Researcher: The starting design is a 71-residue minibinder against a skeletal muscle-like myosin heavy chain from Clupeocephala.

The target sequence is: MILINTKKKLEADLLQVQGEVDDTVQEARNAEEKAKKAITDAAMMAEELKKEQDTSAHLERMKKNMEVTVKDLQHRLDEAESLAMKGGKKQLQKLESRVYELESMFFLYGVWMAVD

The binder starts as: PPPPSPGGGSPEDRKMRREMRQMFMKMRRMLRLLKKIIAIAKKMLNGDDDDDEIAEEIEELAEEIAELRAA

Structure prediction before any mutation:
Amino acid sequence: MILINTKKKLEADLLQVQGEVDDTVQEARNAEEKAKKAITDAAMMAEELKKEQDTSAHLERMKKNMEVTVKDLQHRLDEAESLAMKGGKKQLQKLESRVYELESMFFLYGVWMAVD
Amino acid sequence: PPPPSPGGGSPEDRKMRREMRQMFMKMRRMLRLLKKIIAIAKKMLNGDDDDDEIAEEIEELAEEIAELRAA
Repeated sequence: MILINTKKKLEADLLQVQGEVDDTVQEARNAEEKAKKAITDAAMMAEELKKEQDTSAHLERMKKNMEVTVKDLQHRLDEAESLAMKGGKKQLQKLESRVYELESMFFLYGVWMAVD
Repeated sequence: PPPPSPGGGSPEDRKMRREMRQMFMKMRRMLRLLKKIIAIAKKMLNGDDDDDEIAEEIEELAEEIAELRAA
């Protein structure tokens, strides 16, 4: 009688411990899936941040180049006005060559702004 | 945090893109004017056109340049 009751209690305790183990295993699996998702999400965020940083750096470089080009254009306009008063075949040819270079730069700016 | 902006990221990037578009349009007008001045100077050197017509073109161009510099 007493041994039968002790056996039944040990069997009940074993079932409870098994249930606690099963719950702990499931909690570990759930935590592992959350960690896996968090790592994936962090990697995606890091990639997006780098992409934004690269874009901002490229914009800044392009803006600086355009500012230099504006100053060059202002200088060439002043030069052209002076040449219109005096003339000069050699100086006109030099100015025309500079215009071809500026057109090439301007085309690249236009392509970049359309893609961007 | 604000939602991501379509077409360019941060508010600072959007402002910079607007400033760059404005600069591009000014550059386009400046380049166009420069080409017109060169064309007039070539006409004067070659003697191909009427001097009165060239003078009128120069006057019109000077007005366009003044408008550009005032803007």

How does it sit?

Modeller: The binder's first helix lies along a helical face of the target. Its M20, F24, M27, L31, L34 and I38 meet a largely nonpolar strip that includes the target's M66, L73, V99 and F106, flanked by salt bridges. The second helix contributes I65 and R69. All structures and binding effects here are computed estimates, untested by experiment.

Researcher: The first trial combines L33I and L45Y. Binder L33 grazes the target's L77, while L45 rests on K89 and L92. Do these mutations loosen the hold?

Modeller: No, the predicted hold is about the same, so the starting design remains the current lead. I33 settles against L77, but Y45 keeps only K89, and binder M20 leaves the target's W112. The gains and losses may cancel.

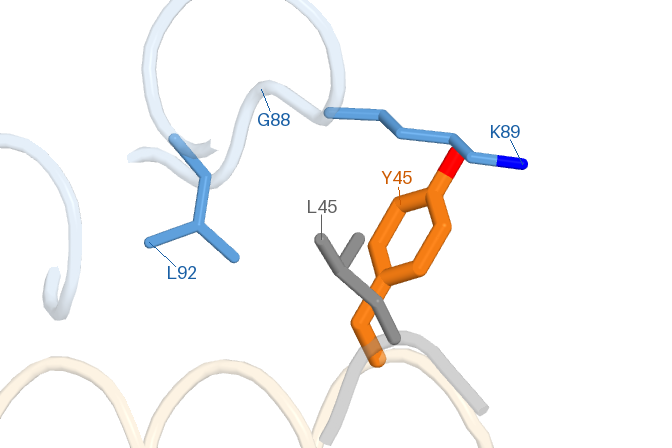
L45Y beside the target's G88, K89 and L92, with the old side chain gray, the new one orange and target residues blue. The close-ups each come from a single predicted structure, whose polar contacts are dashed; the text counts only contacts that most of the models share.

Researcher: Next are P4G, in a loop without steady target contact, and M23L, where methionine touches the target's M66, E67 and V70. How does the interaction change?

Modeller: The modelled interaction is enhanced, and both mutations carry forward. L23 keeps M66 and E67, and binder L31 gains the target's L102, though R17 loses its salt bridge to the target's D116. Leucine is less flexible than methionine and may cost less to hold in place, but its effect cannot be separated from P4G.

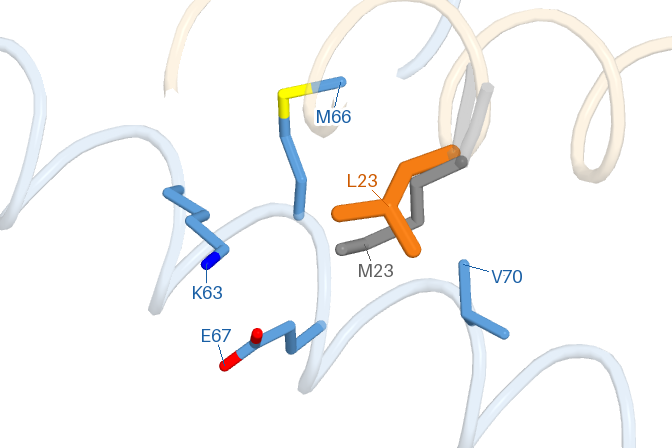
M23L with the target's K63, M66, E67 and V70.

Researcher: Binder R17 touches the target's L59, E19 pairs with K63, and R69 pairs with D78 and E81. What happens to binding with R17Y, E19V and R69H?

Modeller: Predicted binding deteriorates sharply, with no reliable placement of the binder. Valine cannot form a salt bridge and histidine is mostly neutral, so losing charge pairs at both ends of the interface is a plausible cause.

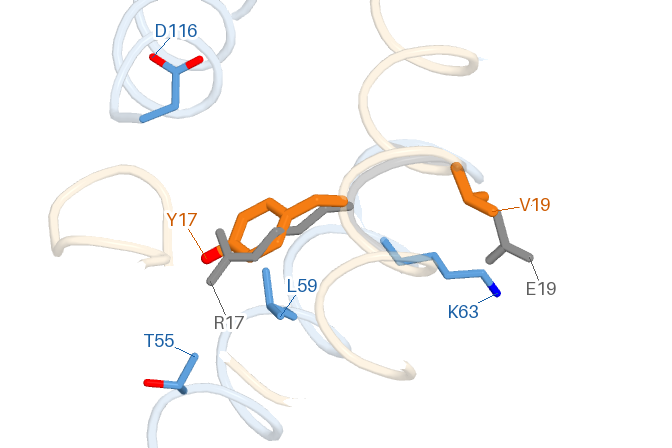
R17Y and E19V near the target's T55, L59, K63 and D116.

Researcher: Take F24Y with K42E. Binder F24 nestles among the target's F106, Y109, G110 and M113, and K42 pairs with E96. Is the hold reduced?

Modeller: Yes, greatly in the prediction, which finds no convincing complex. Tyrosine brings a hydroxyl into nonpolar surroundings, and E42 would face the like charge of E96. Either could be responsible.

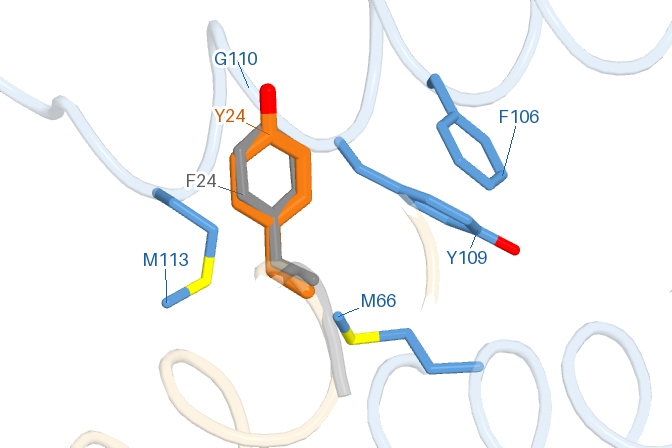
F24Y among the target's M66, F106, Y109, G110 and M113.

Researcher: Now F24W, at that same site, comes with E56R, on the second helix without steady target contact. State how they alter the interaction.

Modeller: The computed interaction is enhanced, and this becomes the current lead. W24 keeps the phenylalanine's partners, adds the target's M66 and hydrogen-bonds to the backbone of F106. The larger ring probably fills the site better while satisfying its polar NH. R56 finds no partner, though its charge could contribute.

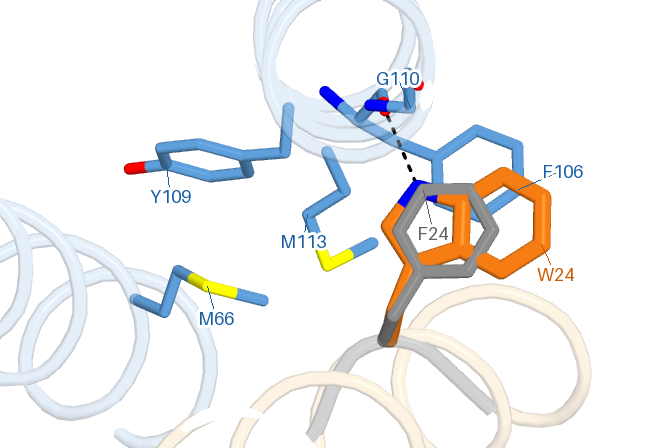
F24W with the target's M66, F106, Y109, G110 and M113.

Researcher: Binder L31 sits against the target's L73, L102, E103 and F106, and L68 just brushes L77. What becomes of binding with L31Y and L68Q?

Modeller: It is expected to deteriorate badly, and the binder has no dependable position. Tyrosine may be too bulky or polar for that enclosed spot, while glutamine could disturb the binder's own packing.

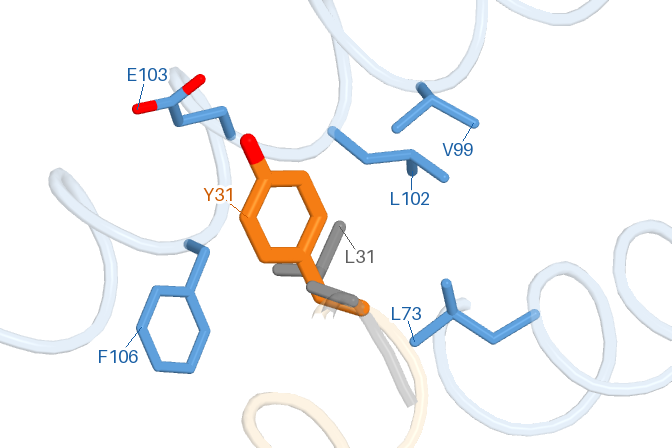
L31Y amid the target's L73, V99, L102, E103 and F106.

Researcher: The next trial has G9A, L23F and I38Y. Binder G9 has no lasting contact, L23 touches the target's M66 and V70, and I38 meets L92, L95, E96 and V99. Does the hold suffer?

Modeller: Yes, the modelled hold falls steeply and the docking becomes uncertain. Aromatic rings replace compact aliphatic side chains at the interface, so crowding is a reasonable guess, though neither site is tested alone.

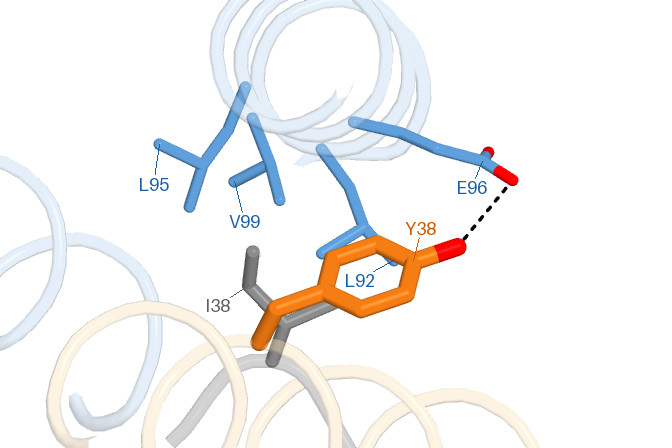
I38Y against the target's L92, L95, E96 and V99.

Researcher: P6L and G9K both change loop residues without a steady target partner. How do they affect the interaction?

Modeller: The predicted interaction is essentially unaltered, and neither is kept. The new side chains find no stable contacts, which suggests this loop contributes little directly.

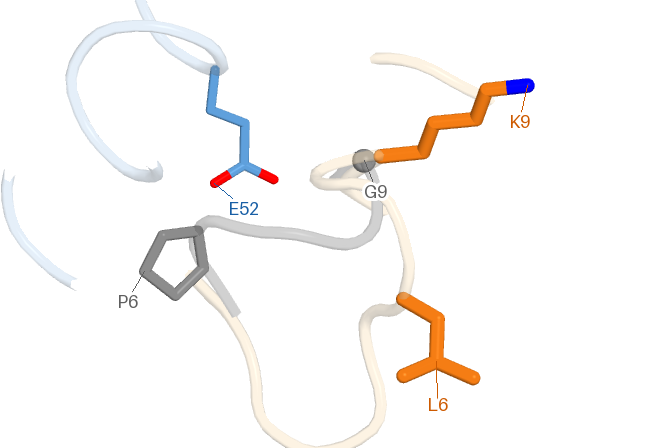
P6L and G9K with the target's E52, the old binder overlaid on the new pose.

Researcher: Consider L31K, A41E and R69L. Binder L31 occupies its site by the target's L73 and F106, A41 touches L92, and R69 bridges to D78 and E81. What happens to binding?

Modeller: Computed binding deteriorates severely, leaving no trustworthy pose. Charges arrive beside nonpolar residues at 31 and 41, where shedding water would be costly, and leucine at 69 cannot pair with the acids. All could contribute.

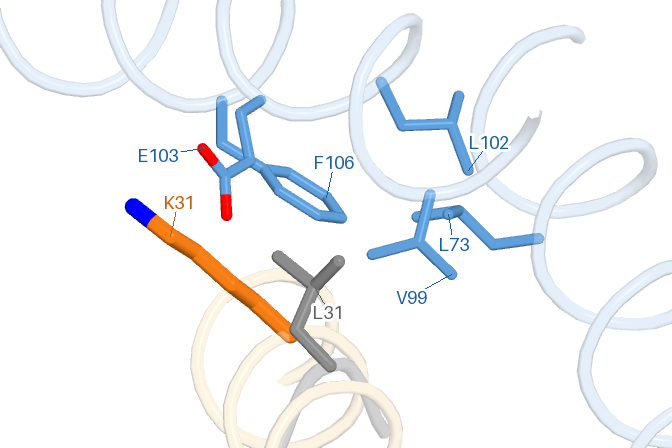
L31K surrounded by the target's L73, V99, L102, E103 and F106.

Researcher: Then come M30L, L31I and D49G. Binder M30 lies on the target's L73, Q74 and L77, L31 on L73, L102, E103 and F106, and D49 is in a loop without steady contact. Is the hold weakened?

Modeller: No, it is predicted to become firmer, and all these mutations join the current lead. L30 gives up L77 and I31 gives up L102, while binder K26 gains the target's V70. Those contacts do not explain the improvement. The branched nonpolar side chains may fit more snugly, or glycine may ease the turn between the helices.

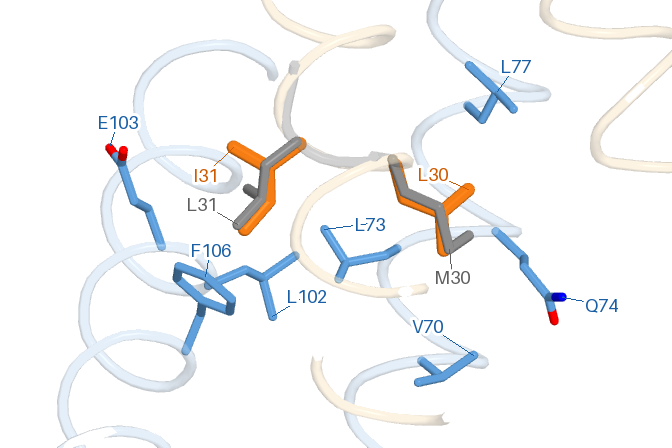
L31I and M30L with the target's V70, L73, Q74, L77, L102, E103 and F106.

Researcher: Binder K26 now touches the target's V70, R28 touches F106, and I31 meets L73, E103 and F106. What do K26R, R28K and I31K do to the interaction?

Modeller: The modelled interaction is greatly diminished, with no settled arrangement. The lysine and arginine swaps preserve charge, so suspicion falls on burying K31, which also appeared in an earlier large drop.

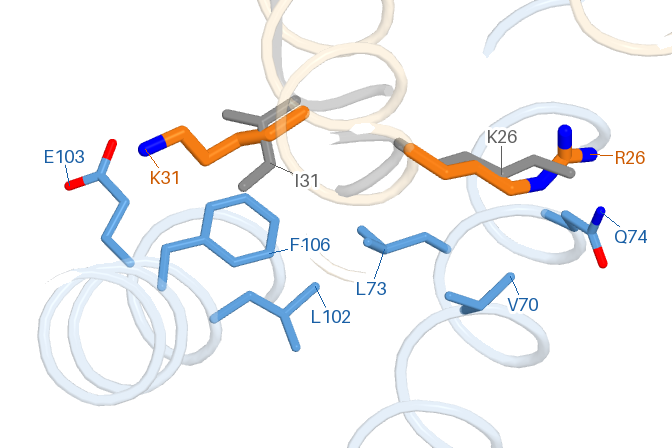
I31K and K26R near the target's V70, L73, Q74, L102, E103 and F106.

Researcher: Binder L34 contacts the target's R76, L77 and V99, and I37 contacts A80. How does binding fare with L34M and I37V?

Modeller: It deteriorates in the prediction, so both are dropped. M34 keeps its partners and adds L73, and V37 still reaches A80, so the contacts offer no clear explanation. Methionine's flexibility or valine's smaller surface might be the cost.

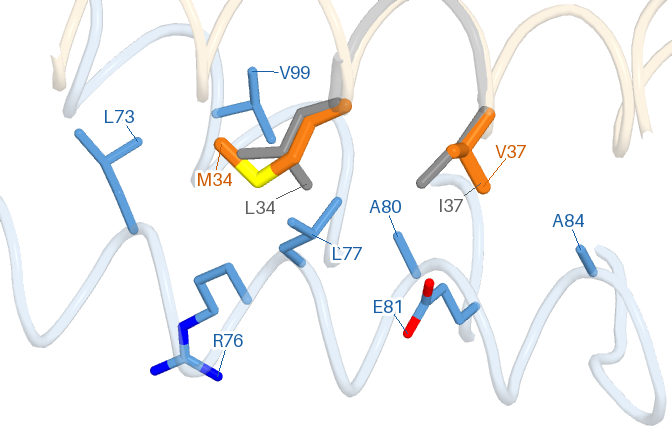
L34M and I37V with the target's L73, R76, L77, A80, E81, A84 and V99.

Researcher: Next is S10T, in the loop without steady contact, with I65V, where isoleucine touches the target's L77 and E81. Is the hold reduced?

Modeller: No, the computed hold is about level, and the current lead stays. V65 keeps L77 and loses E81, while binder R17 regains its salt bridge to the target's D116. A slightly smaller side chain seems tolerable at 65.

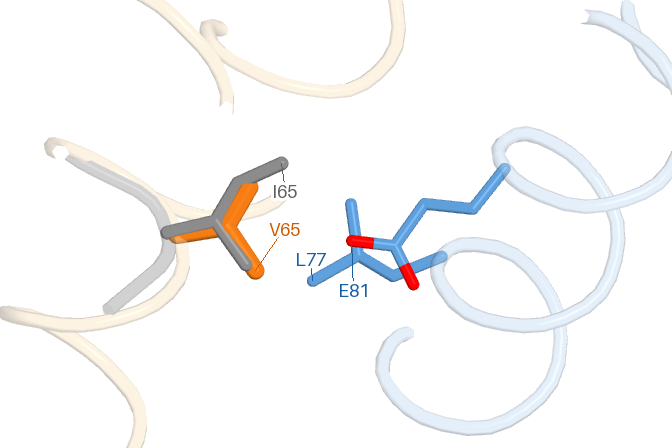
I65V beside the target's L77 and E81.

Researcher: Binder M27 is surrounded by the target's M66, T69, V70, L73, F106 and Y109. K35 pairs with the target's E103, and K42 with E96. State the effect of M27Y, K35A and K42Q.

Modeller: The predicted interaction is drastically diminished, and no credible complex emerges. A rigid tyrosine may not fit where methionine can bend, and the lysine salt bridges are removed as well.

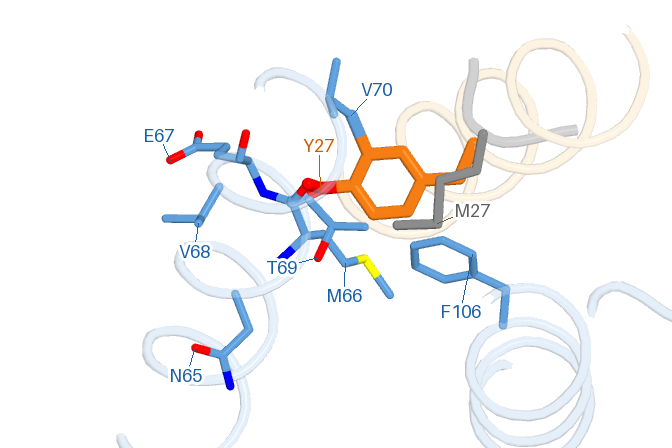
M27Y with the target's N65, M66, E67, V68, T69, V70 and F106.

Researcher: Binder E19 pairs with the target's K63, L45 rests on K89 and L92, and I58 has no steady contact. What happens with E19D, L45E and I58A?

Modeller: Binding is expected to improve, making this the current lead. D19 preserves the salt bridge, E45 touches K89 but leaves L92, and binder A41 gains the target's A84. An acid near K89 may be electrostatically favorable, although no salt bridge appears there and the credit cannot be divided.

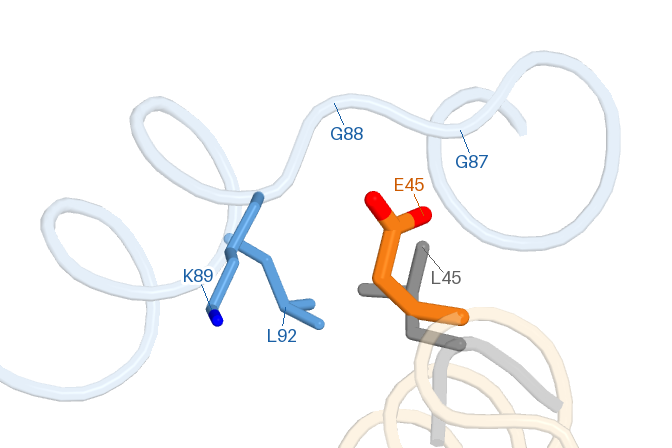
L45E near the target's G87, G88, K89 and L92.

Researcher: Take R28A, L34I and K42N. Binder R28 leans on the target's F106, L34 on R76, L77 and V99, and K42 pairs with E96. Do they loosen the hold?

Modeller: No, the modelled hold is roughly unchanged, and none is adopted. A28 still touches F106, I34 adds L73, and N42 only skims L92. The E96 salt bridge looks dispensable, unless another change compensates.

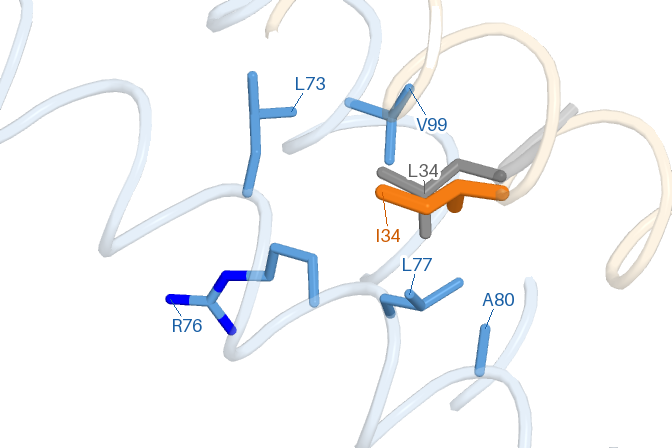
L34I with the target's L73, R76, L77, A80 and V99.

Researcher: Now K42N, again replacing the partner of the target's E96, accompanies I65W, where isoleucine touches L77 and E81. How is the interaction altered?

Modeller: It is predicted to diminish. N42 rests on L92, W65 keeps only L77, and binder R69 loses its bridge to E81. Since K42N was tolerated in the previous combination, the bulky tryptophan is the likelier cause, perhaps by displacing that charge pair.

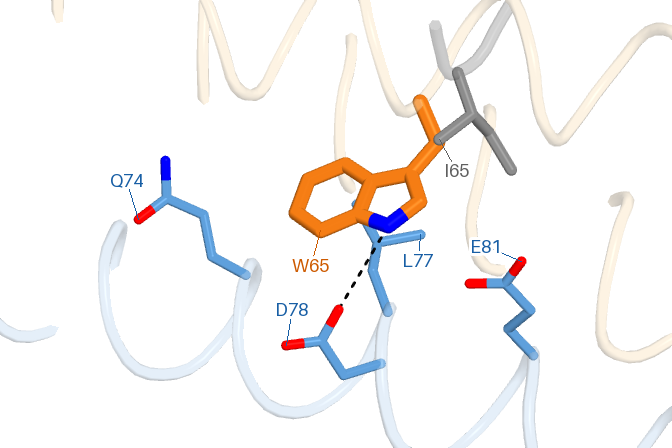
I65W beside the target's Q74, L77, D78 and E81.

Researcher: What happens to binding with M27W, L34K and K42R? Binder M27 is enclosed near the target's L73 and F106, L34 meets R76, L77 and V99, and K42 pairs with E96.

Modeller: Computed binding deteriorates heavily, with no well-defined pose. Tryptophan may overfill site 27, as tyrosine may have, and K34 would put a positive charge beside R76 and nonpolar residues. K42R preserves charge and seems less suspect.

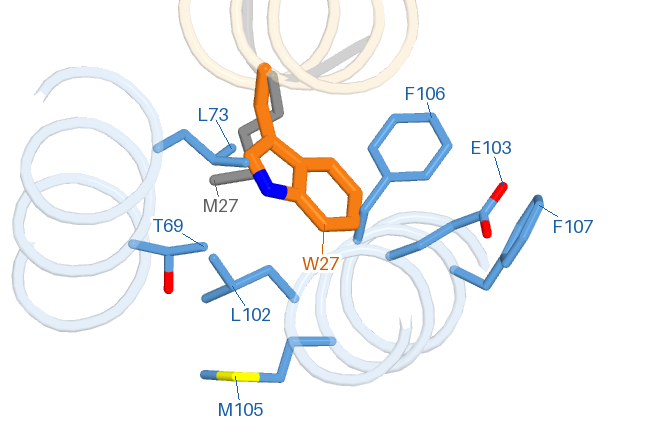
M27W with the target's T69, L73, L102, E103, M105, F106 and F107.

Researcher: Binder M20 touches the target's M62, K63, M66, W112 and M113, and K42 has its E96 salt bridge. Do M20I and K42T reduce the hold?

Modeller: No, the predicted hold stays about the same, so neither is kept. I20 trades W112 for L59, T42 barely reaches L92, and binder E45 gains a hydrogen bond to the backbone of the target's G88. Site 20 seems to accept another nonpolar shape, and K42 again looks replaceable.

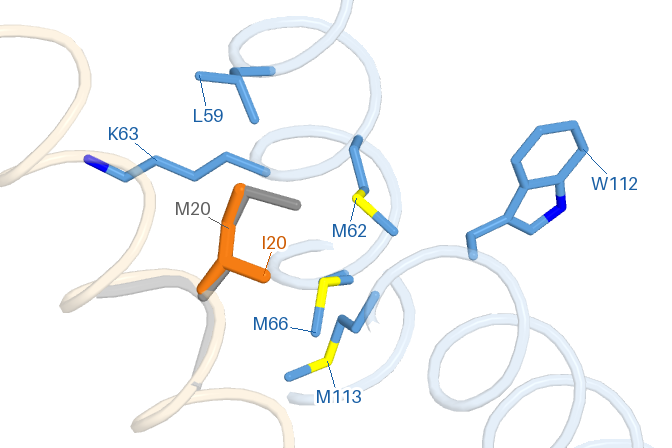
M20I among the target's L59, M62, K63, M66, W112 and M113.

Researcher: Which design is best overall?

Modeller: The one carrying P4G, E19D, M23L, F24W, M30L, L31I, L45E, D49G, E56R and I58A. It has a confidently modelled interface and is predicted to bind far better than the start.

Its sequence is: PPPGSPGGGSPEDRKMRRDMRQLWMKMRRLIRLLKKIIAIAKKMENGDGDDDEIAREAEELAEEIAELRAA

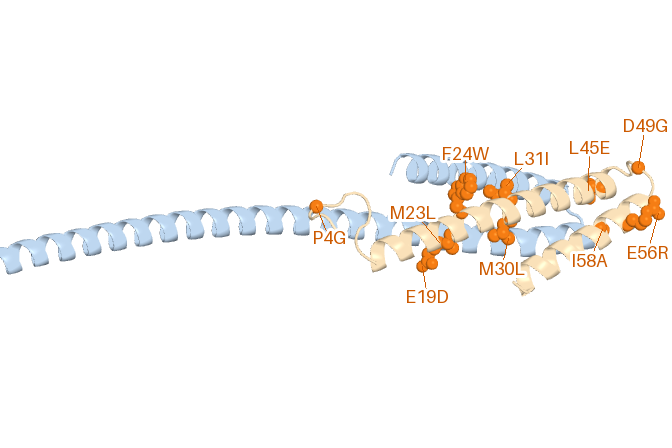
The final complex, with the target pale blue, the binder pale orange and side chains that differ from the start as orange spheres.

Researcher: What does this target want from a binder?

Modeller: The predictions favor a helix with a closely fitted nonpolar face. That means methionine or isoleucine at binder position 20, leucine at 23 and 30, methionine at 27, isoleucine at 31, 37 and 38, and leucine or isoleucine at 34. Position 24 suits tryptophan, which can hydrogen-bond to the backbone of the target's F106.

Around that face, they favor an acid at 19 for the target's K63, glutamate at 45 near K89, and arginine at 69 for D78 and E81. The lysine at 42 and the opening loop appear more forgiving.

They disfavor charges at 31, 34 or 41, aromatic rings at 23, 27, 31, 38 or 65, and tyrosine at 24. Because the mutations came in groups, each single-position preference remains an inference.